Side-chain choices in a minibinder against ribonuclease VapC

The target, ribonuclease VapC from Coriobacteriaceae: MTDPKRNNVLRLLLDTNIWLDYFLARSTHHAVVDTLIASAANREDIALYVTSLSLKDIAYQLAAQMQADVRRSGKRVDENSASAAREVAWGCVRNVLEKAIVLPIGYDEVLRAFTFKPLHDDLEDDLVLGAMEASGVAVLVTHDQKLAKHAEGICFTAEEALALLDGRG

The starting 76-residue minibinder: MIREPTPEFEEAFERLKRAVADGDERGAFEAAREAFKLDKDILSHMGLAYFSSLGDPEFMLAFLEAYGLAKRDVER

Predicted complex (target, then binder):
Amino acid sequence: MTDPKRNNVLRLLLDTNIWLDYFLARSTHHAVVDTLIASAANREDIALYVTSLSLKDIAYQLAAQMQADVRRSGKRVDENSASAAREVAWGCVRNVLEKAIVLPIGYDEVLRAFTFKPLHDDLEDDLVLGAMEASGVAVLVTHDQKLAKHAEGICFTAEEALALLDGRG
Amino acid sequence: MIREPTPEFEEAFERLKRAVADGDERGAFEAAREAFKLDKDILSHMGLAYFSSLGDPEFMLAFLEAYGLAKRDVER
């Protein structure tokens, strides 16, 4: 963002569960998340973000869901189905990378996370907050009510994020 | 810019859905192969979303088997 006109970009970090709601159509939030991501992707004034920490969790949880489904079919997860599940998960991660910019979590972000511990005693969430602070991304899209209580003005539900998009001109 | 599924992809994906529903393993493989060649990452996304939504885990297994066969065939 080197052009002053481009500094008016709304930057949204979507947490792990928002991305999972995007990929898993039976989630109660799927429809609103699908709309949010589609709307943002068609607009140059909106930028989506994901942390490297979330990418790990997205891949793991999607593969685990598919393997759980295989087990519920009455079948053991064999190497062929496990390999396919991993490949599908990799494909989903590539889809995230087409839509979102990765926020790093390195030493500076870790140090910043410690400043959030008195407000929210959850290291994983605090690493996300630290990455947001270090990058200047001010909006976290999440349905985590506990985090939202401690970080008002930062946390938006998917519905609230859509309202932000609709209010921009 | 998000890639949209092409009409050709959607046609292949519809065949995949029908083949899995019918227990047609050969048809599922052939449809998955075509969808994979067109856009393997859209296949991953749409396949996971659709087949995880059905509530019958047998369909997820059939999707994963077809996907795995398609990948091996295309990347051979």

The site on the target is mostly helical. It has a nonpolar patch around F23, L24, L62, M66, A84 and V88, and charged residues including D34, D69, K75, E87, R94 and E98. The binder faces it mainly with helices 3 and 4. All structures and binding effects here are computed, not measured. Each round makes replacements in the running best, initially the starting binder, and is compared with it.

Binder D41 forms a salt bridge with target R94, while K71 rests on target E87 and R72 grazes target N80. Is predicted binding enhanced by D41S+K71H+R72I? No, it is greatly diminished. The variant cannot be placed reliably on the target, so losing the salt bridge is only a possible cause.

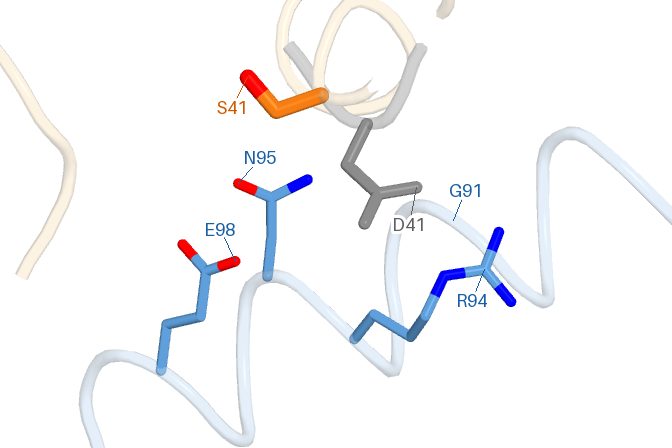
D41S overlaid on the earlier pose near target R94, N95 and E98, with the old side chain gray, the new one orange and target residues blue. Dashes in these pictures mark polar contacts in a single prediction; the discussion ignores those that don't recur across predictions.

Binder I2 touches target A41 and K99. On helix 4, P57 meets target D69, R72 and S73, M60 meets target M66 and D69, and L64 meets target M66, A84 and A85. Does I2R+P57A+M60L+L64F help, hurt or do neither? It hurts predicted binding badly. R2 hydrogen-bonds to target Y22 but nears the positive target K99, A57 and L60 lose target D69, and F64 adds target S81 and V88. Repulsion, lost packing and crowding may all contribute.

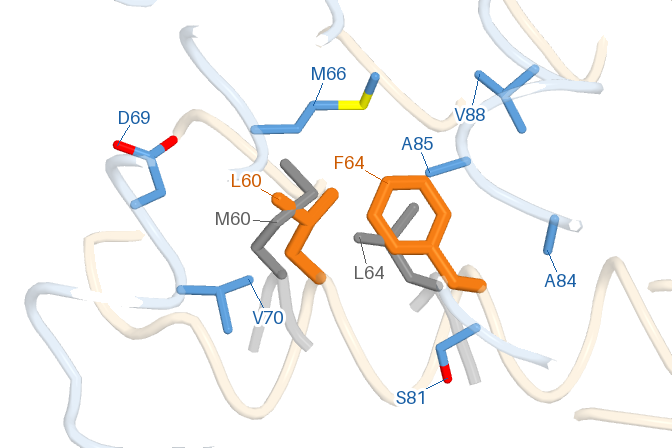
L64F and M60L beside target M66, D69, A84 and V88.

Binder L48 nestles among target L24, L62, M66 and V88, sharing that methionine with binder L64. How would L48V+L64M change engagement with the target? It sharply weakens modelled engagement. V48 only skims the patch, probably because valine is too short, and M64 trades target A84 for target V70 and S81.

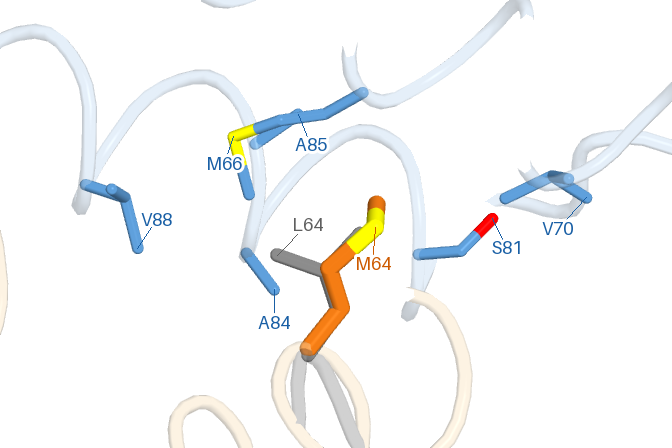
L64M among target M66, V70, S81 and A85.

Binder F36 has no lasting target contact, and H45 lies against target Y22 and F23. Is predicted binding enhanced by F36Y+H45F? Yes, and this becomes the running best. F45 keeps both partners and adds target N95, although binder D41 loses its backbone hydrogen bond there. Ring packing may explain the gain, but Y36, still away from the target, could act indirectly.

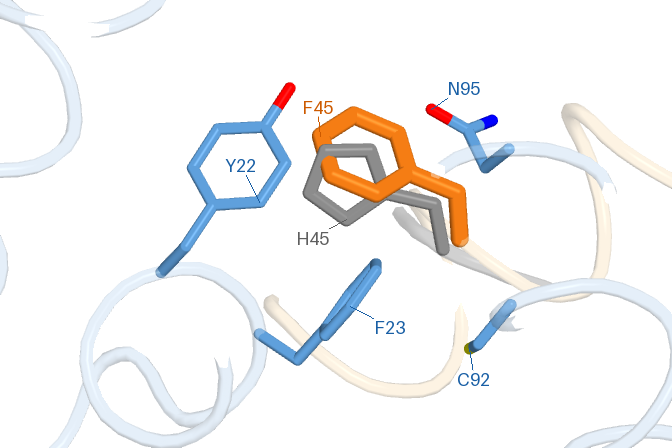
H45F beside target Y22, F23 and N95.

Binder L48 sits in the nonpolar patch, and E58 touches target S73. Is L48M+E58M helpful, harmful or neutral? It is predicted to be harmful. M58 keeps its partner, while M48 gains target C92 but loses target L24 and L62, suggesting that flexible methionine fills this space less well.

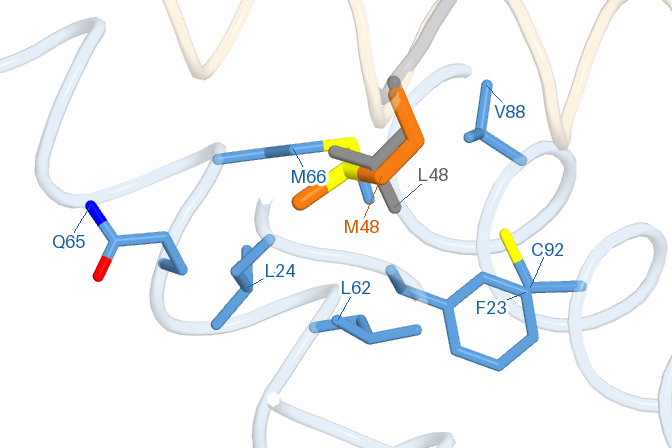
L48M among target L24, L62, M66, V88 and C92.

Binder R3 pairs with target E98, S44 lies on target V88 and G91, A49 grazes target F23 and A25, and L61 touches target V70 and K75. How would R3H+S44D+A49R+L61D change engagement? It strengthens modelled engagement, and all four replacements are carried forward. R49 forms a salt bridge with target D34, hydrogen-bonds to the backbone of target Y22 and rests on target F23. D61 pairs with target K75, H3 hydrogen-bonds to target E98, and D44 keeps serine's neighbors. The new charge pairs are plausible contributors, though neither is tested alone.

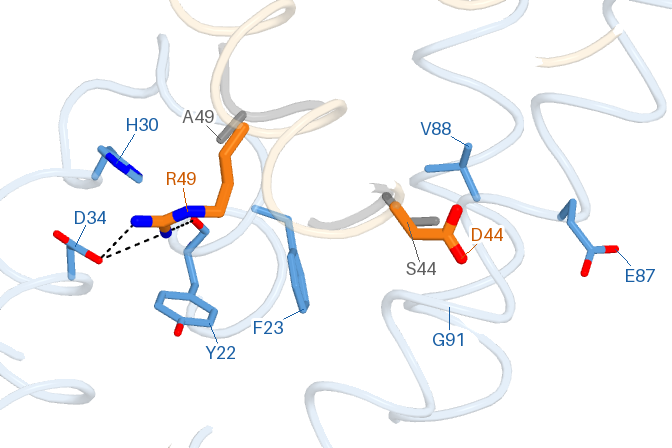
S44D and A49R with target Y22, F23, D34, V88 and G91.

Binder R49 now holds target Y22, F23 and D34, while L64 touches target M66 and A84. Is predicted binding enhanced by R49L+L64F? No, it falls steeply, and no dependable pose emerges. Leucine cannot supply arginine's polar bonds, and phenylalanine may be too bulky.

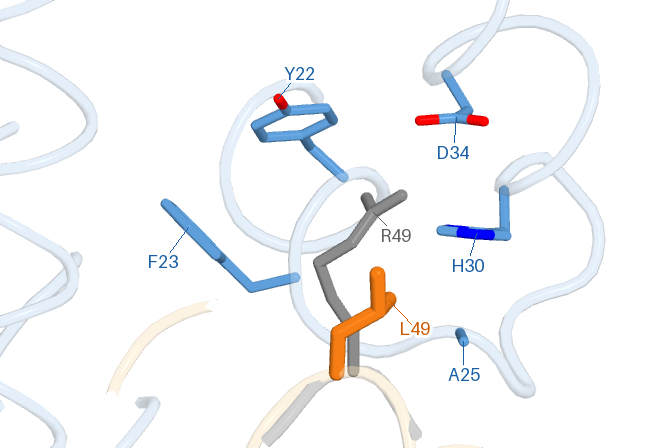
R49L overlaid on the earlier pose near target Y22, F23 and D34.

Binder L48 and L64 both touch target M66, and L69 brushes target N80. Does L48I+L64Y+L69T help, hurt or do neither? It hurts predicted binding badly. I48 exchanges target M66 for target L24, Y64 spreads onto target S81, A85 and V88, and T69 hydrogen-bonds to target N80. Binder P57 and D61 lose target S73, so the large ring may displace helix 4.

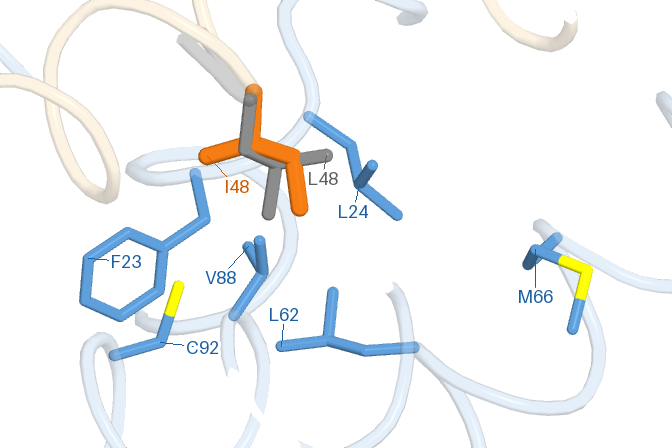
L48I among target L24, L62, M66 and V88.

Binder D44 lies on target V88 and G91, F45 on target Y22, F23 and N95, and L48 in the nonpolar patch. How would D44L+F45V+L48I change engagement? It weakens modelled engagement. L44 shifts from target G91 to target E87, V45 loses target Y22, and I48 swaps target C92 for target L24. Removing the ring may matter, as may the loss of binder K40's salt bridge to target E87.

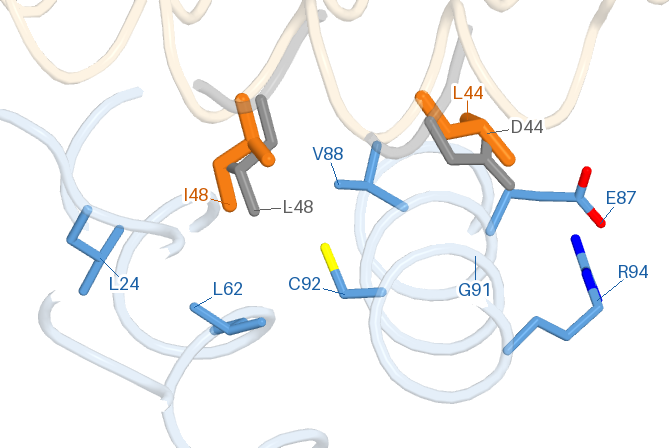
L48I and D44L with target L24, L62, E87, V88 and G91.

Besides binder D44 on target V88 and G91, consider E58 and R72, which only brush target S73 and N80, respectively. Is predicted binding enhanced by D44L+E58A+R72G? No, it is diminished. L44 and A58 keep their neighbors, and G72 loses contact. Binder K40 again parts from target E87, hinting that leucine at 44 disturbs this pair. Glycine may also loosen helix 4.

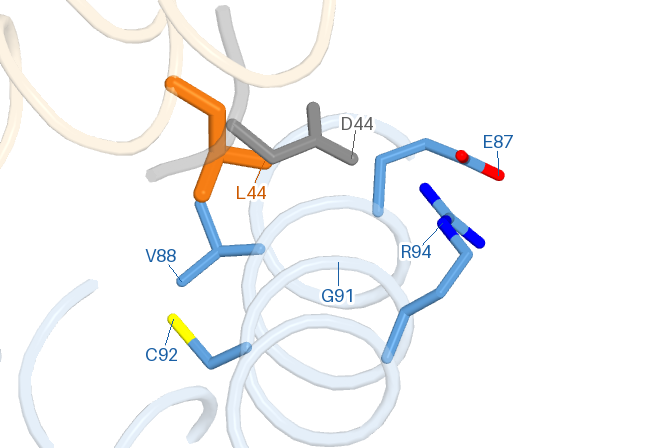
D44L beside target E87, V88 and G91.

Binder L48 and L64 together cover target L62, M66, A84, V88 and C92. Is L48V+L64E helpful, harmful or neutral? It is predicted to be very harmful, and the binder's placement becomes uncertain. Shortening one leucine and swapping the other for a charge probably undermines the nonpolar core of the interface.

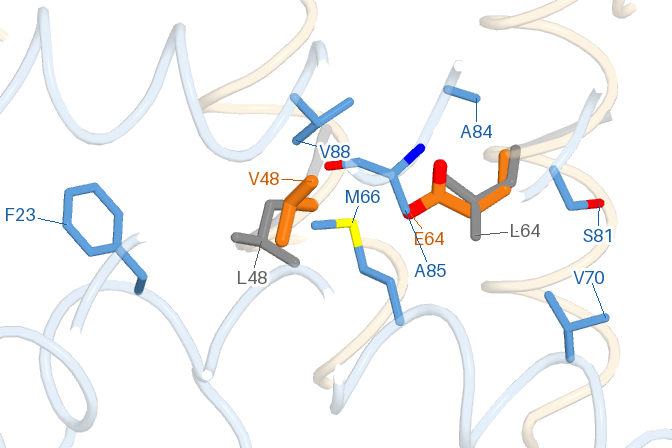
L48V and L64E overlaid on the earlier pose near target M66, A84 and V88.

Binder F63 and Y67 both press on target V88, with Y67 also reaching target A84 and E87. Binder S53 grazes target A25 and R26, and E58 grazes target S73. How would S53W+E58N+F63E+Y67V change engagement? It greatly weakens modelled engagement. There is no trustworthy pose to inspect, but stripping both rings from target V88 is a likely cost.

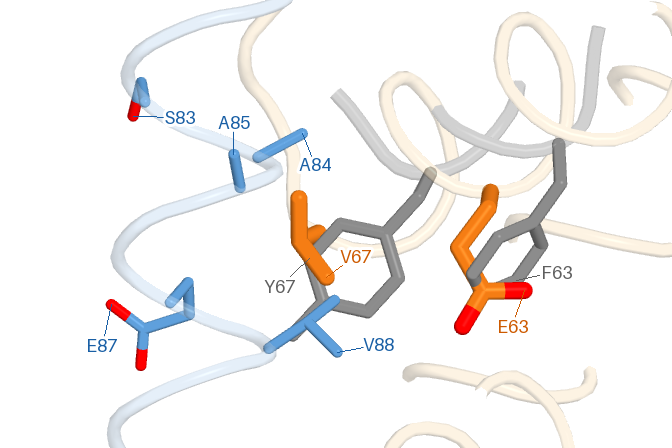
Y67V and F63E overlaid on the earlier pose near target A84, E87 and V88.

Binder L48 touches target L62, M66, V88 and C92, while E58 skims target S73 and E65 skims target K75 and N80. Is predicted binding enhanced by L48Y+E58Q+E65Q? No, it is essentially unaltered, and the running best stays. Y48 adds target F23 and L24, Q58 settles on target S73, and Q65 hydrogen-bonds to target N80. The patch seems to accept a ring, with any gain perhaps offset by binder S52 losing target L24 and A25.

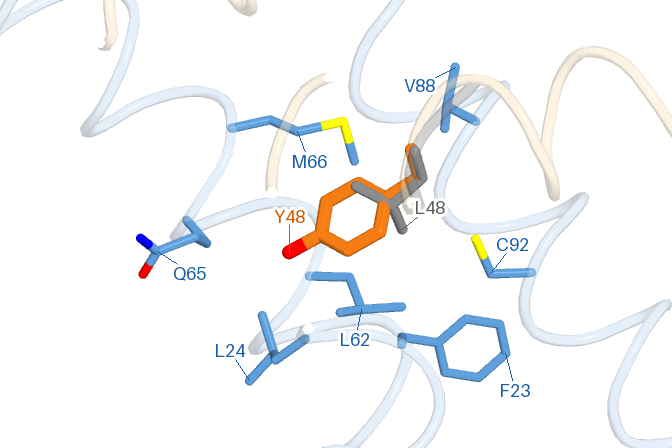
L48Y among target F23, L24, L62, M66, V88 and C92.

Binder M1 brushes target E98, D44 lies on target V88 and G91, and F45 meets target Y22, F23 and N95. Does M1S+D44S+F45H help, hurt or do neither? It helps predicted binding and becomes the running best. S1 and S44 keep the same partners, while H45 touches target F23 and C92 and hydrogen-bonds to target N95. Histidine lacked that bond in the starting binder, so the preferred ring may depend on its surroundings.

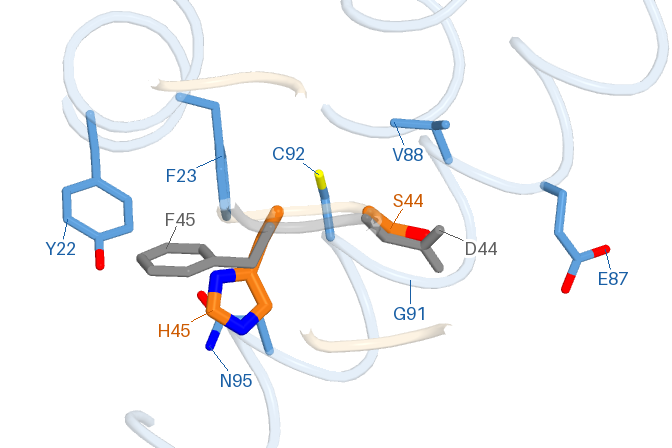
D44S and F45H with target F23, V88, G91, C92 and N95.

Binder H45 bonds to target N95, M60 touches target D69, D61 pairs with target K75, and G68 skims target N80 and A84. How would H45T+M60K+D61S+G68N change engagement? It weakens modelled engagement. K60 gains a salt bridge to target D69, S61 hydrogen-bonds to target S73, and N68 makes firmer contact. These apparently fail to repay the lost bonds to target N95 and K75.

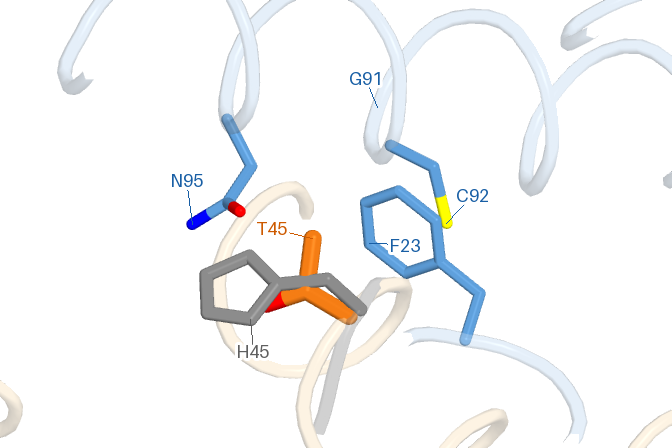
H45T beside target F23, C92 and N95.

Binder H45 and L48 span target F23, N95 and the nonpolar patch. Binder Y67 covers target A84, E87 and V88, and K71 touches target E87 and hydrogen-bonds to target S83. Is predicted binding enhanced by H45L+L48I+Y67L+K71H? No, it is diminished. L45 and I48 still make contact, but L67 hardly reaches the target. That thinner cover, and the hydrogen bonds lost at 45 and 71, may explain the decline.

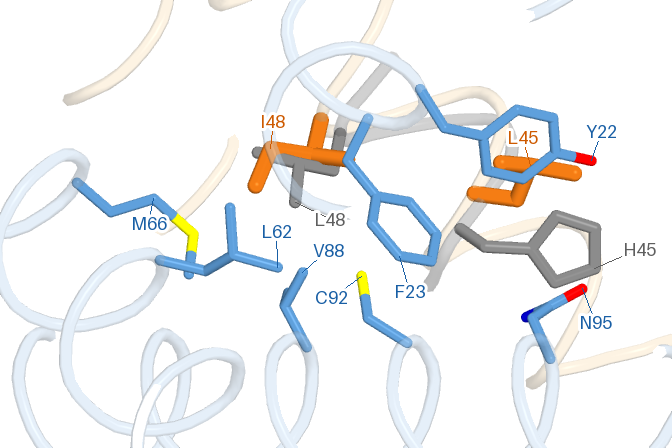
L48I and H45L with target Y22, F23, M66, V88 and N95.

Binder S1 grazes target E98, R49 bonds to target Y22 and D34, and K71 meets target S83 and E87. Is S1N+R49I+K71E helpful, harmful or neutral? It is predicted to be harmful. N1 loses contact, I49 stays on target Y22 and F23 without the polar bonds, and E71 sits beside the negative target E87. Poorer charge matching is the likely reason.

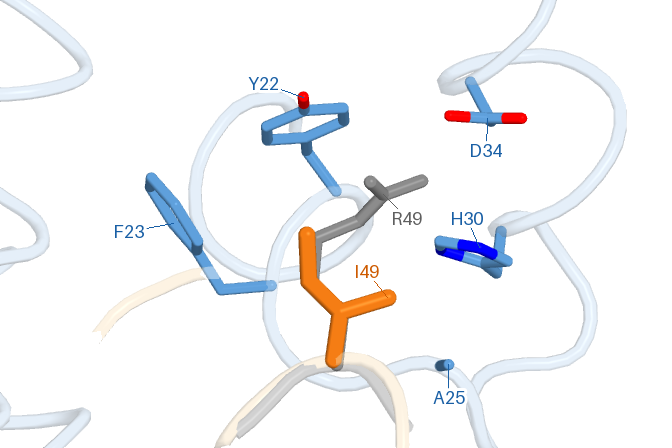
R49I beside target Y22, F23 and D34.

Binder D41 pairs with target R94, E58 brushes target S73, and M60 rests on target D69. How would D41Y+E58D+M60W change engagement? It sharply weakens modelled engagement. Y41 touches target G91 and R94 without a salt bridge, D58 changes little, and W60 hydrogen-bonds to the backbone of target M66. Binder P57 loses target D69 and F63 loses target V88, so tryptophan's bulk may compound the missing charge pair.

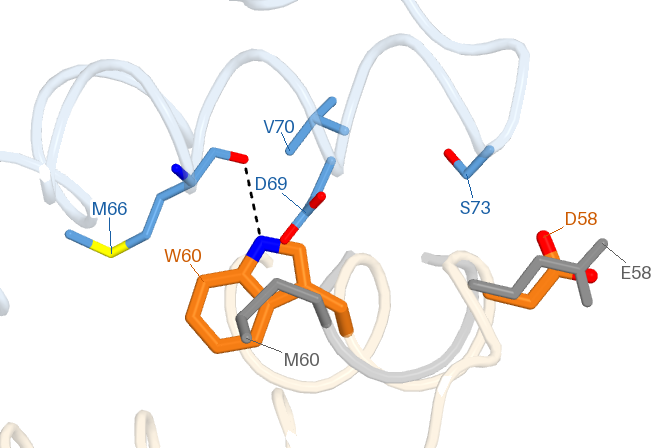
M60W and E58D near target M66, D69 and S73.

The best design overall comes from the M1S+D44S+F45H round and is predicted to bind far better than the start. It differs from the start by M1S+R3H+F36Y+A49R+L61D.

Its sequence: SIHEPTPEFEEAFERLKRAVADGDERGAFEAAREAYKLDKDILSHMGLRYFSSLGDPEFMDAFLEAYGLAKRDVER

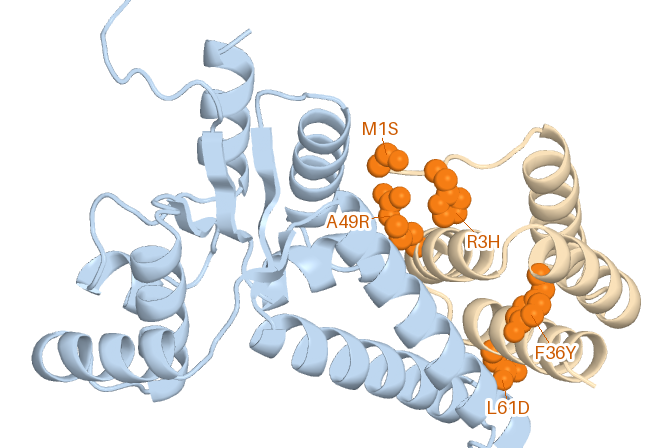
The whole final complex, with the target pale blue, the binder pale orange and side chains that differ from the start as orange spheres.

Because replacements always come in groups, preferences at single positions are inferences. The predictions favor a nonpolar center, with binder L48 and L64 against target M66 and the rings of binder F63 and Y67 over target V88. Tyrosine appears tolerable at 48. Binder position 45 suits histidine or phenylalanine beside target F23 and N95, and 44 suits serine or aspartate.

Around that center, the predictions favor complementary charges: binder K40 with target E87, D41 with target R94, R49 with target D34, and D61 with target K75. They disfavor breaking those pairs or placing an acid at binder position 71. Also disfavored are leucine at 44, valine, isoleucine or methionine at 48, and every alternative to leucine tried at 64, even those that touch more of the target.